# Designing an antibody against a DUF3052 protein

The target is a DUF3052 domain-containing protein from Actinomycetes: MDDPPADADIVDRAVTADVVLSFVTAAAQVPDRIAGNADTIFPASALWILWPRKATGHVSDVDENLIRETALGLGLVDVKVAAVDDDWSGLKLVWRKENRHR

The starting antibody Fv, numbered sequentially along its heavy (HC) and light (LC) chains: VH: EVQLVESGGGLVQPGGSLRLSCAASGYTFSKYFMNWVRQAPGKGLEWVGDIYINSGFINYNQNFKDRFTISRDKSKNTAYLQMNSLRAEDTAVYYCARTGSPYFAFLGLAYWGQGTLVTVSS VL: DIQMTQSPSSLSASVGDRVTITCRASESITYRDYKFLNWFQQKPGKAPKLLIYSADKLQSGVPSRFSGSGSGTDFTLTISSLQPEDFATYYCHQSYAFPYAFGQGTKVEIK

Structure prediction before any mutation:
């Protein structure tokens, strides 16, 4: 990974202490990255999952629906999708409000 | 072939402790959630909690969180339910159950063990 | 906590009958097109068996006479032509919000 994500858009909209970024390049990484950060973002922080954009010529088995469905299975929900830069898409995940009491 | 085998059930006095095991085989253990579900005699099913095996991330039914602990040992392909301060109402068959897919943990419990009976009686 | 209520609690039916069991959640268990409702069959002395997941998707190896429908808070399991092996207790299950929960069960008995 050469660069952090396009941080001006993310940093300006989020409290950085309350945001975790995780870059994935393979579908097999997705469950572990989401589950591994779930406690860290509980109850009100956010996890951005970032994956390579297909429009820029990168080929990967990661897509938005895979990330969303994995997150839903863990008790999280997606609240925002963004083209983070020319090379990266991002999906913002938070705990589902019904699950913020443990 | 996916197989789940519970063990460690038995008779225990109120206030006692017991550790149940769920031995898993036939699939990559670390990629899936494992669930504990119990059923008191003649009653319905009650979800105890689950664990994502790779990271150890756990969700509990709050009714059990103060007395029950879910854990796993990845090297033994085994999940555990540690039960403390047992009461008569904890008498039940305890099942482990695995989700149908690592990517779709909410899509039901496709594989079940045959259960292990815990009897709490003085 | 989300309460899951099945109706009826029990029913008697004959082989060949169409059987309908309903399950009502105390709050919506649907998000976008995702429906967090599963159906299980359980016979005495046996572990539950998954029949339907995501409200309407048939689990592998389950006969096509079983079907599910619904969204939001109201869900239905249908057995189009009851067979002798279908006499069992049926449970709905929500996997939307912690704690996950089962309905109280519906016992289907031979008439």

Every structure here is computed, and every binding outcome is inferred from those structures rather than measured.

## Trial 1

HC Ala105 rests on target Gly73, while LC Tyr34 lies against target Arg68, Glu69 and Leu72, hydrogen-bonding to the glutamate. Would you classify HC A105S with LC Y34K as affinity-enhancing, affinity-reducing or neutral?

Prediction: Strongly affinity-reducing. No reliable complex emerges, so the start remains the running best. Lysine may be a poor replacement for a broad ring, though the serine could share the blame.

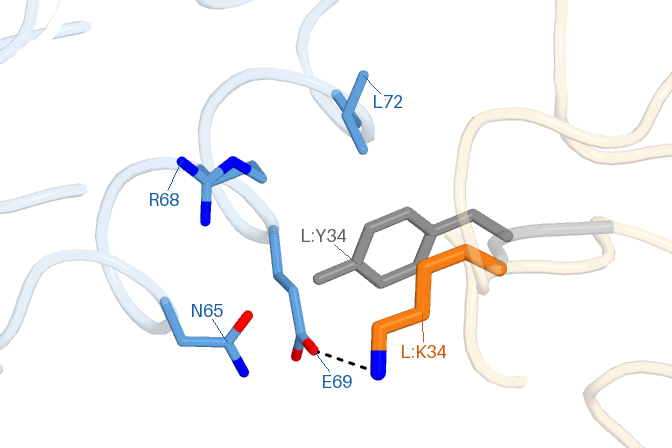
LC Y34K, old side chain gray and new orange, with target Arg68, Glu69 and Leu72 in blue. Dashes in these pictures mark polar contacts in a single prediction; some don't hold up in repeat predictions, and the text doesn't count them.

## Trial 2

HC Tyr52 touches target Pro31 and Ala35. LC Phe98 meets target Asn99 through packing and a backbone hydrogen bond, and LC Tyr100 grazes target Gly73. Do HC Y52F, LC F98Y and LC Y100R together tend to improve or spoil binding?

Prediction: They tend to spoil it badly. The antibody cannot be placed with confidence. Arginine is the most drastic chemical change, making it a plausible but unproven cause.

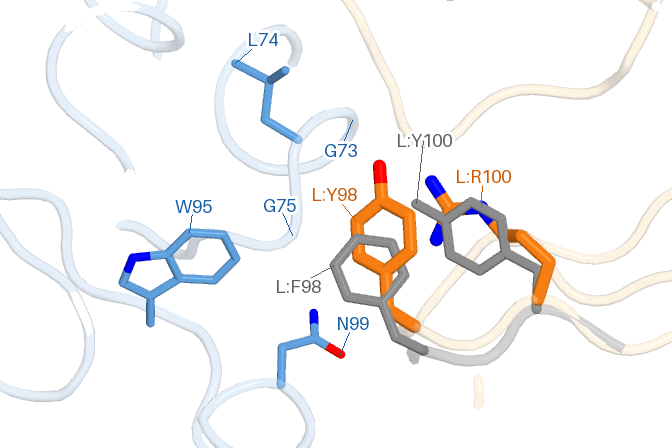
LC F98Y and Y100R, laid onto the earlier design's pose, near target Gly73, Trp95 and Asn99.

## Trial 3

LC Tyr96 lies against target Arg96 and Glu98, its backbone hydrogen-bonding to the arginine. LC Ala97 also touches Glu98. Is LC Y96L with LC A97Y an improvement or a regression over the running best?

Prediction: A large regression. No convincing binding arrangement remains. Moving the ring one position along may both remove useful packing and crowd the neighbouring site.

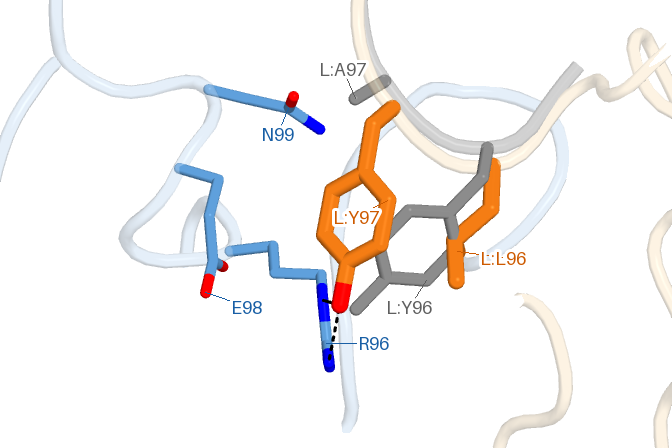
LC Y96L and A97Y beside target Arg96, Glu98 and Asn99.

## Trial 4

HC Phe33 contacts target Leu74, and LC Phe36 contacts target Leu72. Is binding impaired by HC F33Y with LC F36L?

Prediction: Yes, severely. The antibody's position becomes uncertain. An added hydroxyl or a lost ring could upset the fit against these nonpolar leucines, but the effects cannot be separated.

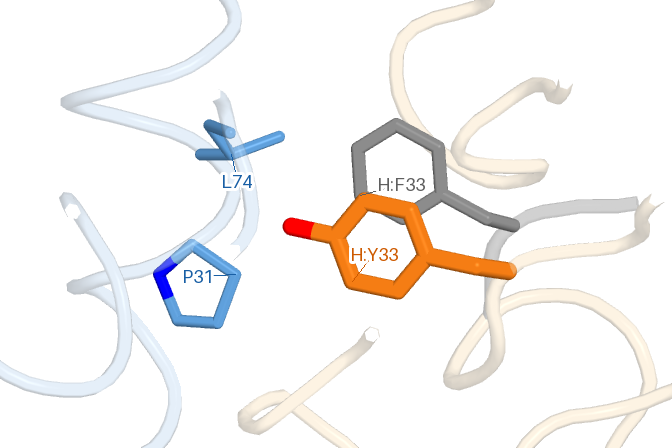
HC F33Y near target Pro31 and Leu74.

## Trial 5

HC Tyr52 sits against target Pro31 and Ala35, while HC Ile58 just reaches target Arg102. With HC Y52V and I58M, is binding tightened or loosened?

Prediction: Seemingly neither, and the start is retained. The valine brushes target Ala35 and Leu74, and the methionine finds no lasting partner. HC Gln62 loses its hydrogen bond to target Arg102, but gains elsewhere, including HC Tyr103 contacts with target Ala28 and Thr70, may compensate.

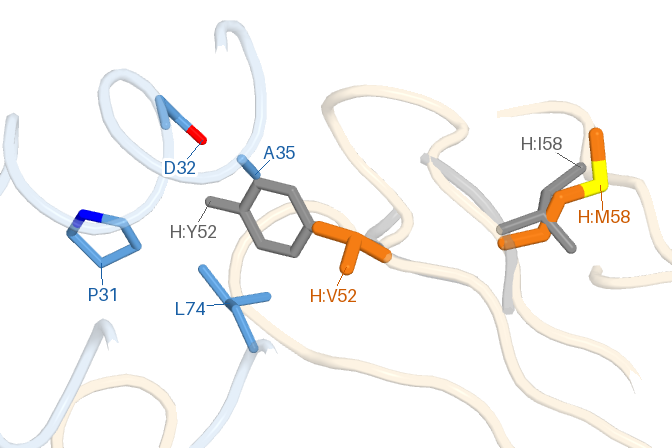
HC Y52V and I58M with target Pro31, Asp32, Ala35 and Leu74.

## Trial 6

HC Lys31 has no stable target contact, and HC Ala105 touches target Gly73. LC Arg32 forms a salt bridge with target Asp78 but presses against the like-charged target Arg68. Is the combination of HC K31S, HC A105P and LC R32K affinity-enhancing, affinity-reducing or neutral?

Prediction: Affinity-enhancing, and all three enter the running best. LC Lys32 keeps the salt bridge and stays near Arg68 without pressing on it. The proline makes no steady contact, but HC Phe104 gains a backbone hydrogen bond with target Glu69 and HC Leu107 reaches Gly73, while LC Tyr34 loses its hydrogen bond. Proline may favorably shape the CDR-H3 loop, though no substitution is tested alone.

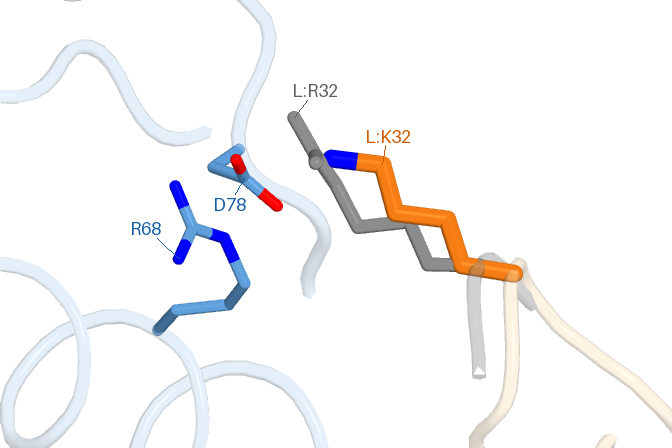
LC R32K with target Arg68 and Asp78.

## Trial 7

LC Tyr34 covers target Arg68, Glu69 and Leu72, while LC Tyr96 engages target Arg96 and Glu98. Would you say LC Y34Q with LC Y96D tends to improve or spoil binding?

Prediction: It tends to spoil it greatly. No dependable complex appears. Losing two rings probably costs packing, and the aspartate may repel Glu98.

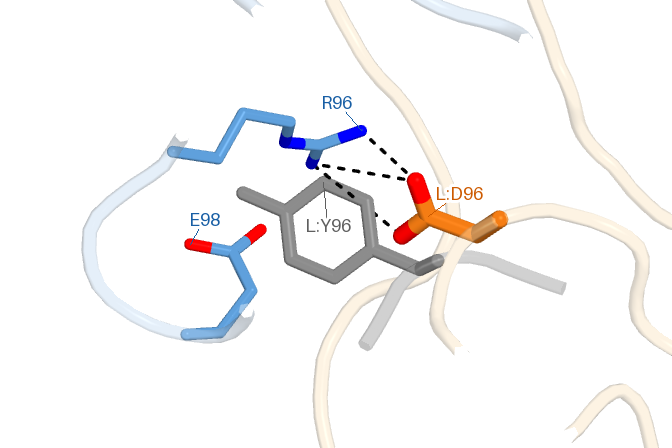
LC Y96D beside target Arg96 and Glu98.

## Trial 8

HC Tyr52 now hydrogen-bonds to target Asp32 and touches Ala35. LC Phe36 meets target Leu72 and Arg96, and LC Tyr96 meets target Arg96 and Glu98. Are HC Y52H, LC F36W and LC Y96A together an improvement or a regression?

Prediction: A steep regression. Histidine and tryptophan keep their predecessors' partners, but alanine retains only the backbone hydrogen bond to target Arg96. The recent gains at HC Phe104 and Leu107 also vanish. The missing LC Tyr96 ring is a likely contributor.

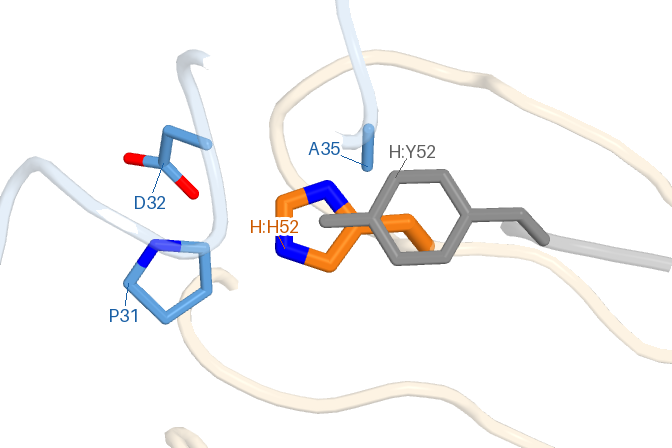
HC Y52H near target Pro31, Asp32 and Ala35.

## Trial 9

HC Ser55 skims target Ala35, and HC Phe106 has no consistent target partner. Is binding impaired by HC S55T with HC F106Y?

Prediction: Not at all; it is enhanced, and both are carried forward. The threonine lightly touches target Asp32, Ala35 and Gly36, the tyrosine settles against target Glu69, and the HC Ile58 backbone hydrogen-bonds to target Arg102. These small additions may improve the fit at the margins.

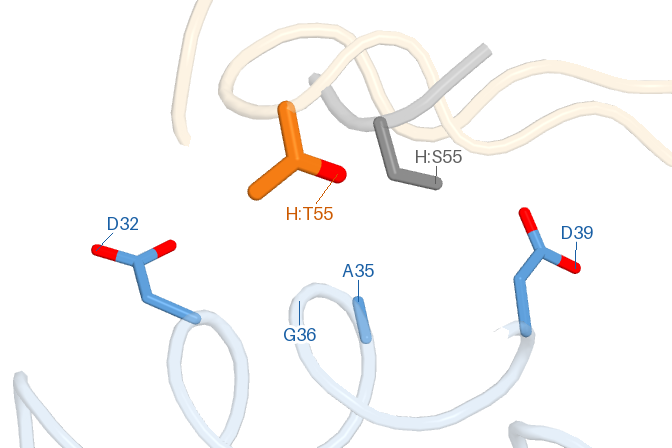
HC S55T with target Asp32, Ala35, Gly36 and Asp39.

## Trial 10

LC Tyr31 rests on target Leu72 and Val77 and hydrogen-bonds to Asp78. LC Lys32, near target Arg68, pairs with the same aspartate. With LC Y31N and K32D, is binding tightened or loosened?

Prediction: Much loosened, by the look of it. The modelling settles on no trustworthy arrangement. Asparagine probably cannot cover the hydrophobic patch, and the charge reversal would set one acid against another.

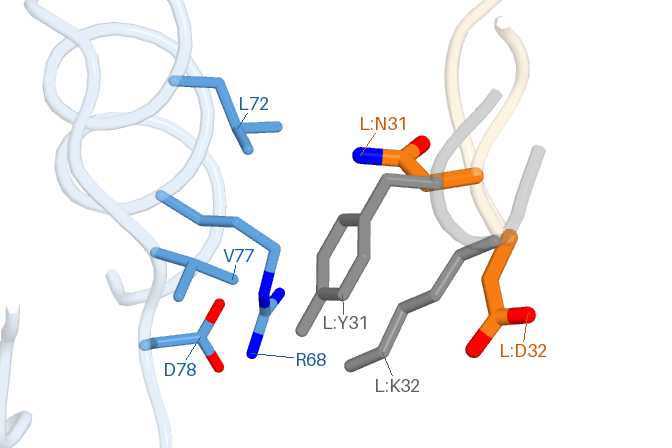
LC Y31N and K32D near target Arg68, Leu72, Val77 and Asp78.

## Trial 11

HC Phe57 nestles among target Ala35, Ala38, Asp39, Leu74, Trp95 and Arg102, whereas HC Pro105 makes no lasting contact. How would you classify HC F57L with HC P105S: affinity-enhancing, affinity-reducing or neutral?

Prediction: Affinity-reducing. Leucine reaches only Ala35 and Ala38, and HC Ile58 and Asn59 lose their hydrogen bonds to Arg102. The smaller side chain seems to underfill this pocket, though removing proline may also relax CDR-H3.

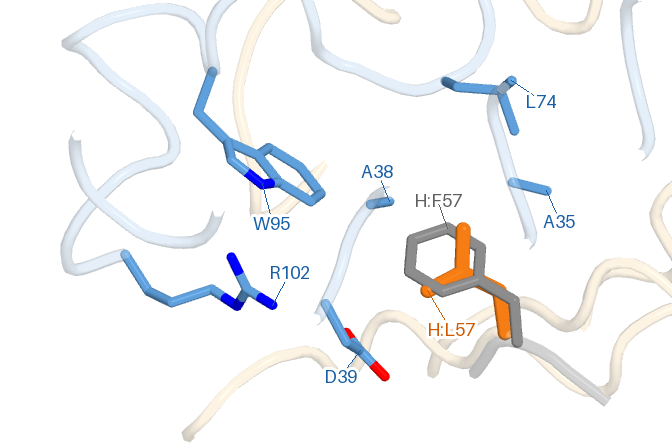
HC F57L among target Ala35, Ala38, Leu74, Trp95 and Arg102.

## Trial 12

HC Phe33 touches target Leu74. LC Tyr34 lies along target Arg68, Glu69 and Leu72, again hydrogen-bonding to the glutamate. Can you tell whether HC F33L with LC Y34F tends to improve or spoil binding?

Prediction: It seems to do neither, and the pair is not kept. Both replacements preserve the packing, while HC Tyr106 takes over hydrogen bonding to Glu69. This suggests that the LC Tyr34 ring matters more than its hydroxyl.

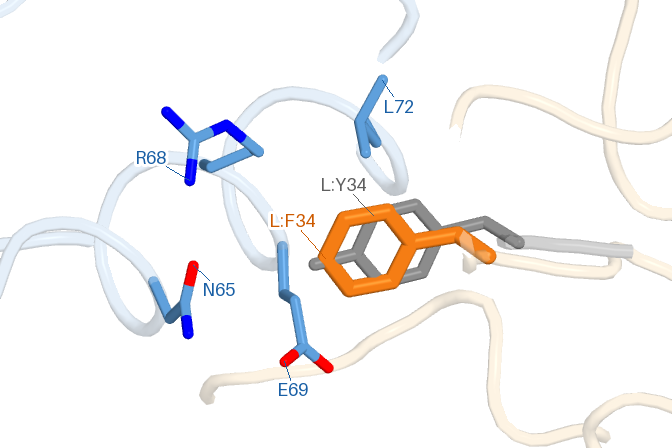
LC Y34F beside target Arg68, Glu69 and Leu72.

## Trial 13

HC Thr55 brushes target Asp32, Ala35 and Gly36, while HC Phe104 and Tyr106 both lean on target Glu69. Is the variant with HC T55S, F104P and Y106F an improvement or a regression?

Prediction: A major regression. The proline scarcely reaches Glu69, HC Phe106 has no steady partner, and the serine loses touch with Asp32. Two substitutions undo the gain of trial 9, and proline may add to the cost by constraining the backbone unfavorably.

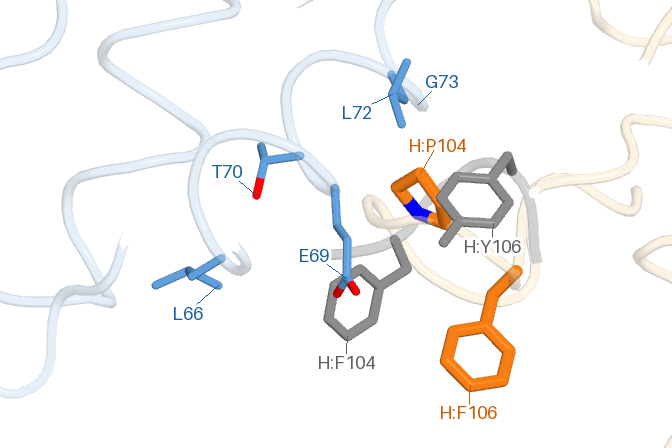
HC F104P and Y106F with target Glu69, Thr70 and Gly73.

## Trial 14

HC Phe57 occupies the pocket that includes target Asp39, Leu74 and Trp95, and HC Tyr106 contacts target Glu69. Is binding impaired by HC F57E with HC Y106Q?

Prediction: Yes, heavily. No credible complex is found. Glutamate would bring a negative charge into a largely nonpolar site beside Asp39, which probably hurts, although the glutamine may contribute.

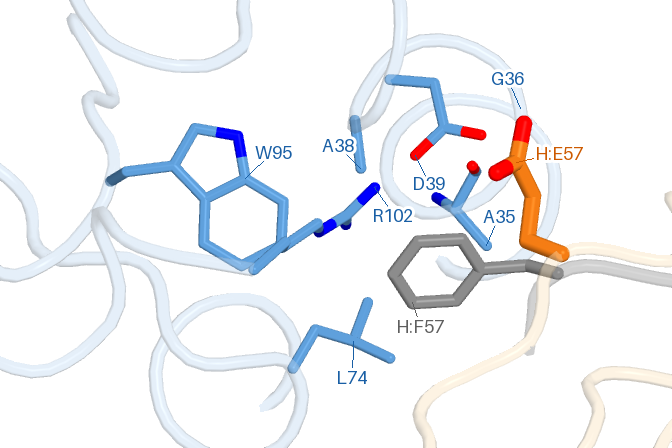
HC F57E among target Ala38, Asp39, Leu74, Trp95 and Arg102.

## Trial 15

HC Phe104 and Tyr106 both sit against target Glu69. With HC F104K and Y106F, is binding tightened or loosened?

Prediction: Seemingly neither, so the running best stands. The lysine lies along Glu69 and forms a salt bridge with it, while HC Phe106 touches target Glu69, Leu72 and Gly73. A long, positive side chain can apparently stand in for the HC Phe104 ring here.

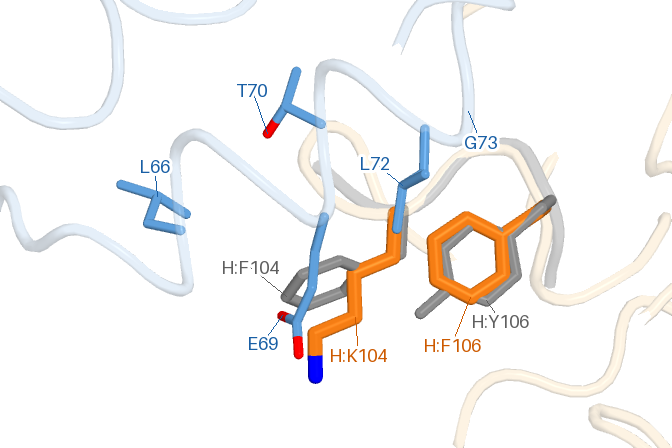
HC F104K and Y106F near target Glu69, Leu72 and Gly73.

## Trial 16

HC Asn54 hydrogen-bonds to target Asp32, and LC Ser95 has no persistent target contact. Would you call HC N54S with LC S95A affinity-enhancing, affinity-reducing or neutral?

Prediction: Affinity-enhancing, and both join the running best. HC Ser54 keeps the hydrogen bond, LC Ala95 remains without a partner, and HC Pro102 gains contact with target Pro31. These contacts do not clearly explain the improvement.

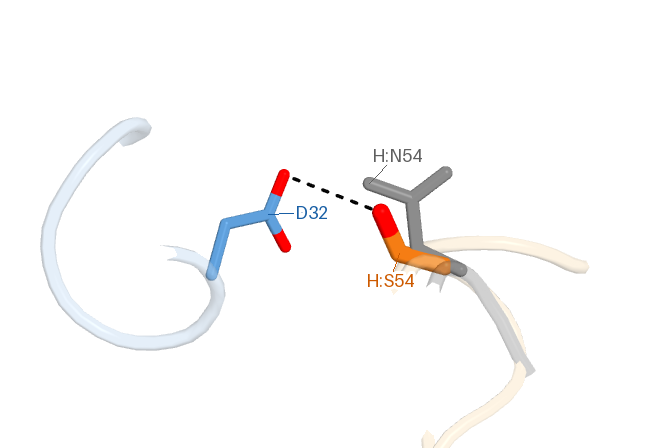
HC N54S beside target Asp32.

## Trial 17

HC Phe57 fills its pocket by target Trp95. HC Phe104 holds target Glu69 through packing and a backbone hydrogen bond, and LC Tyr100 grazes target Gly73. Do you expect HC F57Y, HC F104R and LC Y100R together to improve or spoil binding?

Prediction: They tend to spoil it severely. HC Arg104 forms a salt bridge with Glu69, and LC Arg100 hydrogen-bonds to the Gly73 backbone. However, HC Tyr57 touches only target Ala35, and HC Ile58 and Asn59 lose their bonds to target Arg102. The new polar contacts apparently cannot repay those losses.

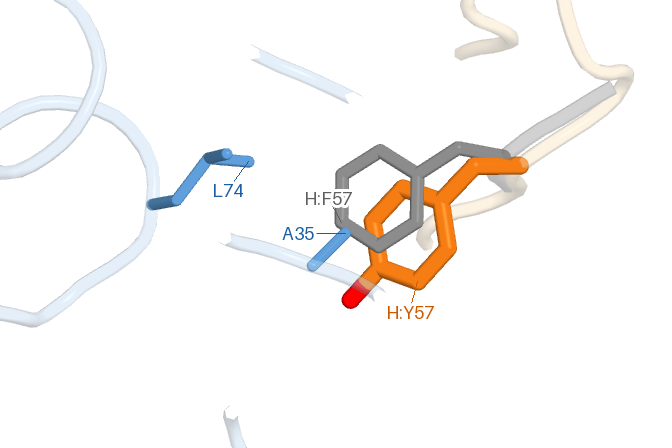
HC F57Y near target Ala35 and Leu74, with the old binder laid onto the new pose.

## Trial 18

Again, HC Phe57 sits in its pocket and LC Tyr100 just reaches target Gly73. Is HC F57Y with LC Y100R, leaving HC Phe104 intact, an improvement or a regression?

Prediction: A large regression, so the damage does not require HC F104R. The arginine again bonds to Gly73, while HC Tyr57 touches target Ala35, Ala38 and Asp39 but misses Leu74, Trp95 and Arg102. The hydroxyl may not fit the pocket, or the arginine may shift the interface.

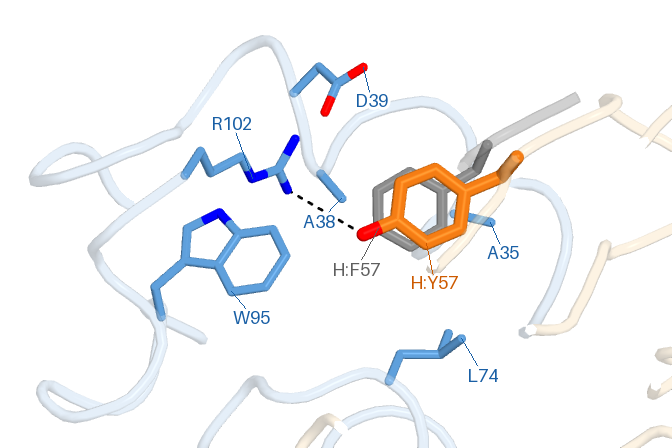
HC F57Y with target Ala35, Ala38, Asp39, Leu74, Trp95 and Arg102.

## What the predictions favor

The overall best design comes from trial 16 and is predicted to bind far better than the start. It carries HC K31S, N54S, S55T, A105P and F106Y, with LC R32K and S95A.

Its sequence is: VH: EVQLVESGGGLVQPGGSLRLSCAASGYTFSSYFMNWVRQAPGKGLEWVGDIYISTGFINYNQNFKDRFTISRDKSKNTAYLQMNSLRAEDTAVYYCARTGSPYFPYLGLAYWGQGTLVTVSS VL: DIQMTQSPSSLSASVGDRVTITCRASESITYKDYKFLNWFQQKPGKAPKLLIYSADKLQSGVPSRFSGSGSGTDFTLTISSLQPEDFATYYCHQAYAFPYAFGQGTKVEIK

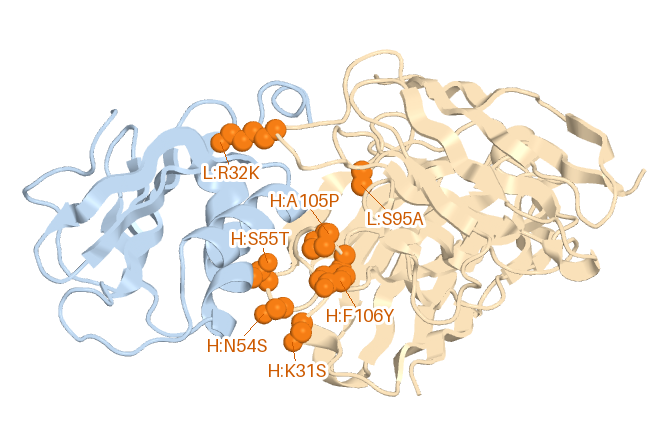
The final complex, with the target pale blue, the binder pale orange and side chains that differ from the start as orange spheres.

The predictions favor an interface carried by aromatic rings. HC Phe57 fills the pocket by target Leu74 and Trp95. LC Tyr31, Tyr34 and Phe36 surround target Leu72, while LC Tyr96 and Phe98 hold the target loop from Arg96 to Asn99 through packing and backbone hydrogen bonds.

Around that core, they favor small polar side chains at HC 54 and 55 near target Asp32, proline at HC 105, an aromatic residue at HC 106 and a positive charge at LC 32. Leucine at HC 33, valine at HC 52, lysine at HC 104 and phenylalanine at LC 34 appear tolerated. Because substitutions always come in groups, each individual preference is an inference.

The predictions disfavor variants that replace HC Phe57, remove the rings at LC 31, 34, 36 or 96, or introduce proline at HC 104, aspartate at LC 32 or arginine at LC 100. Above all, they favor keeping the aromatic core and making modest changes around it.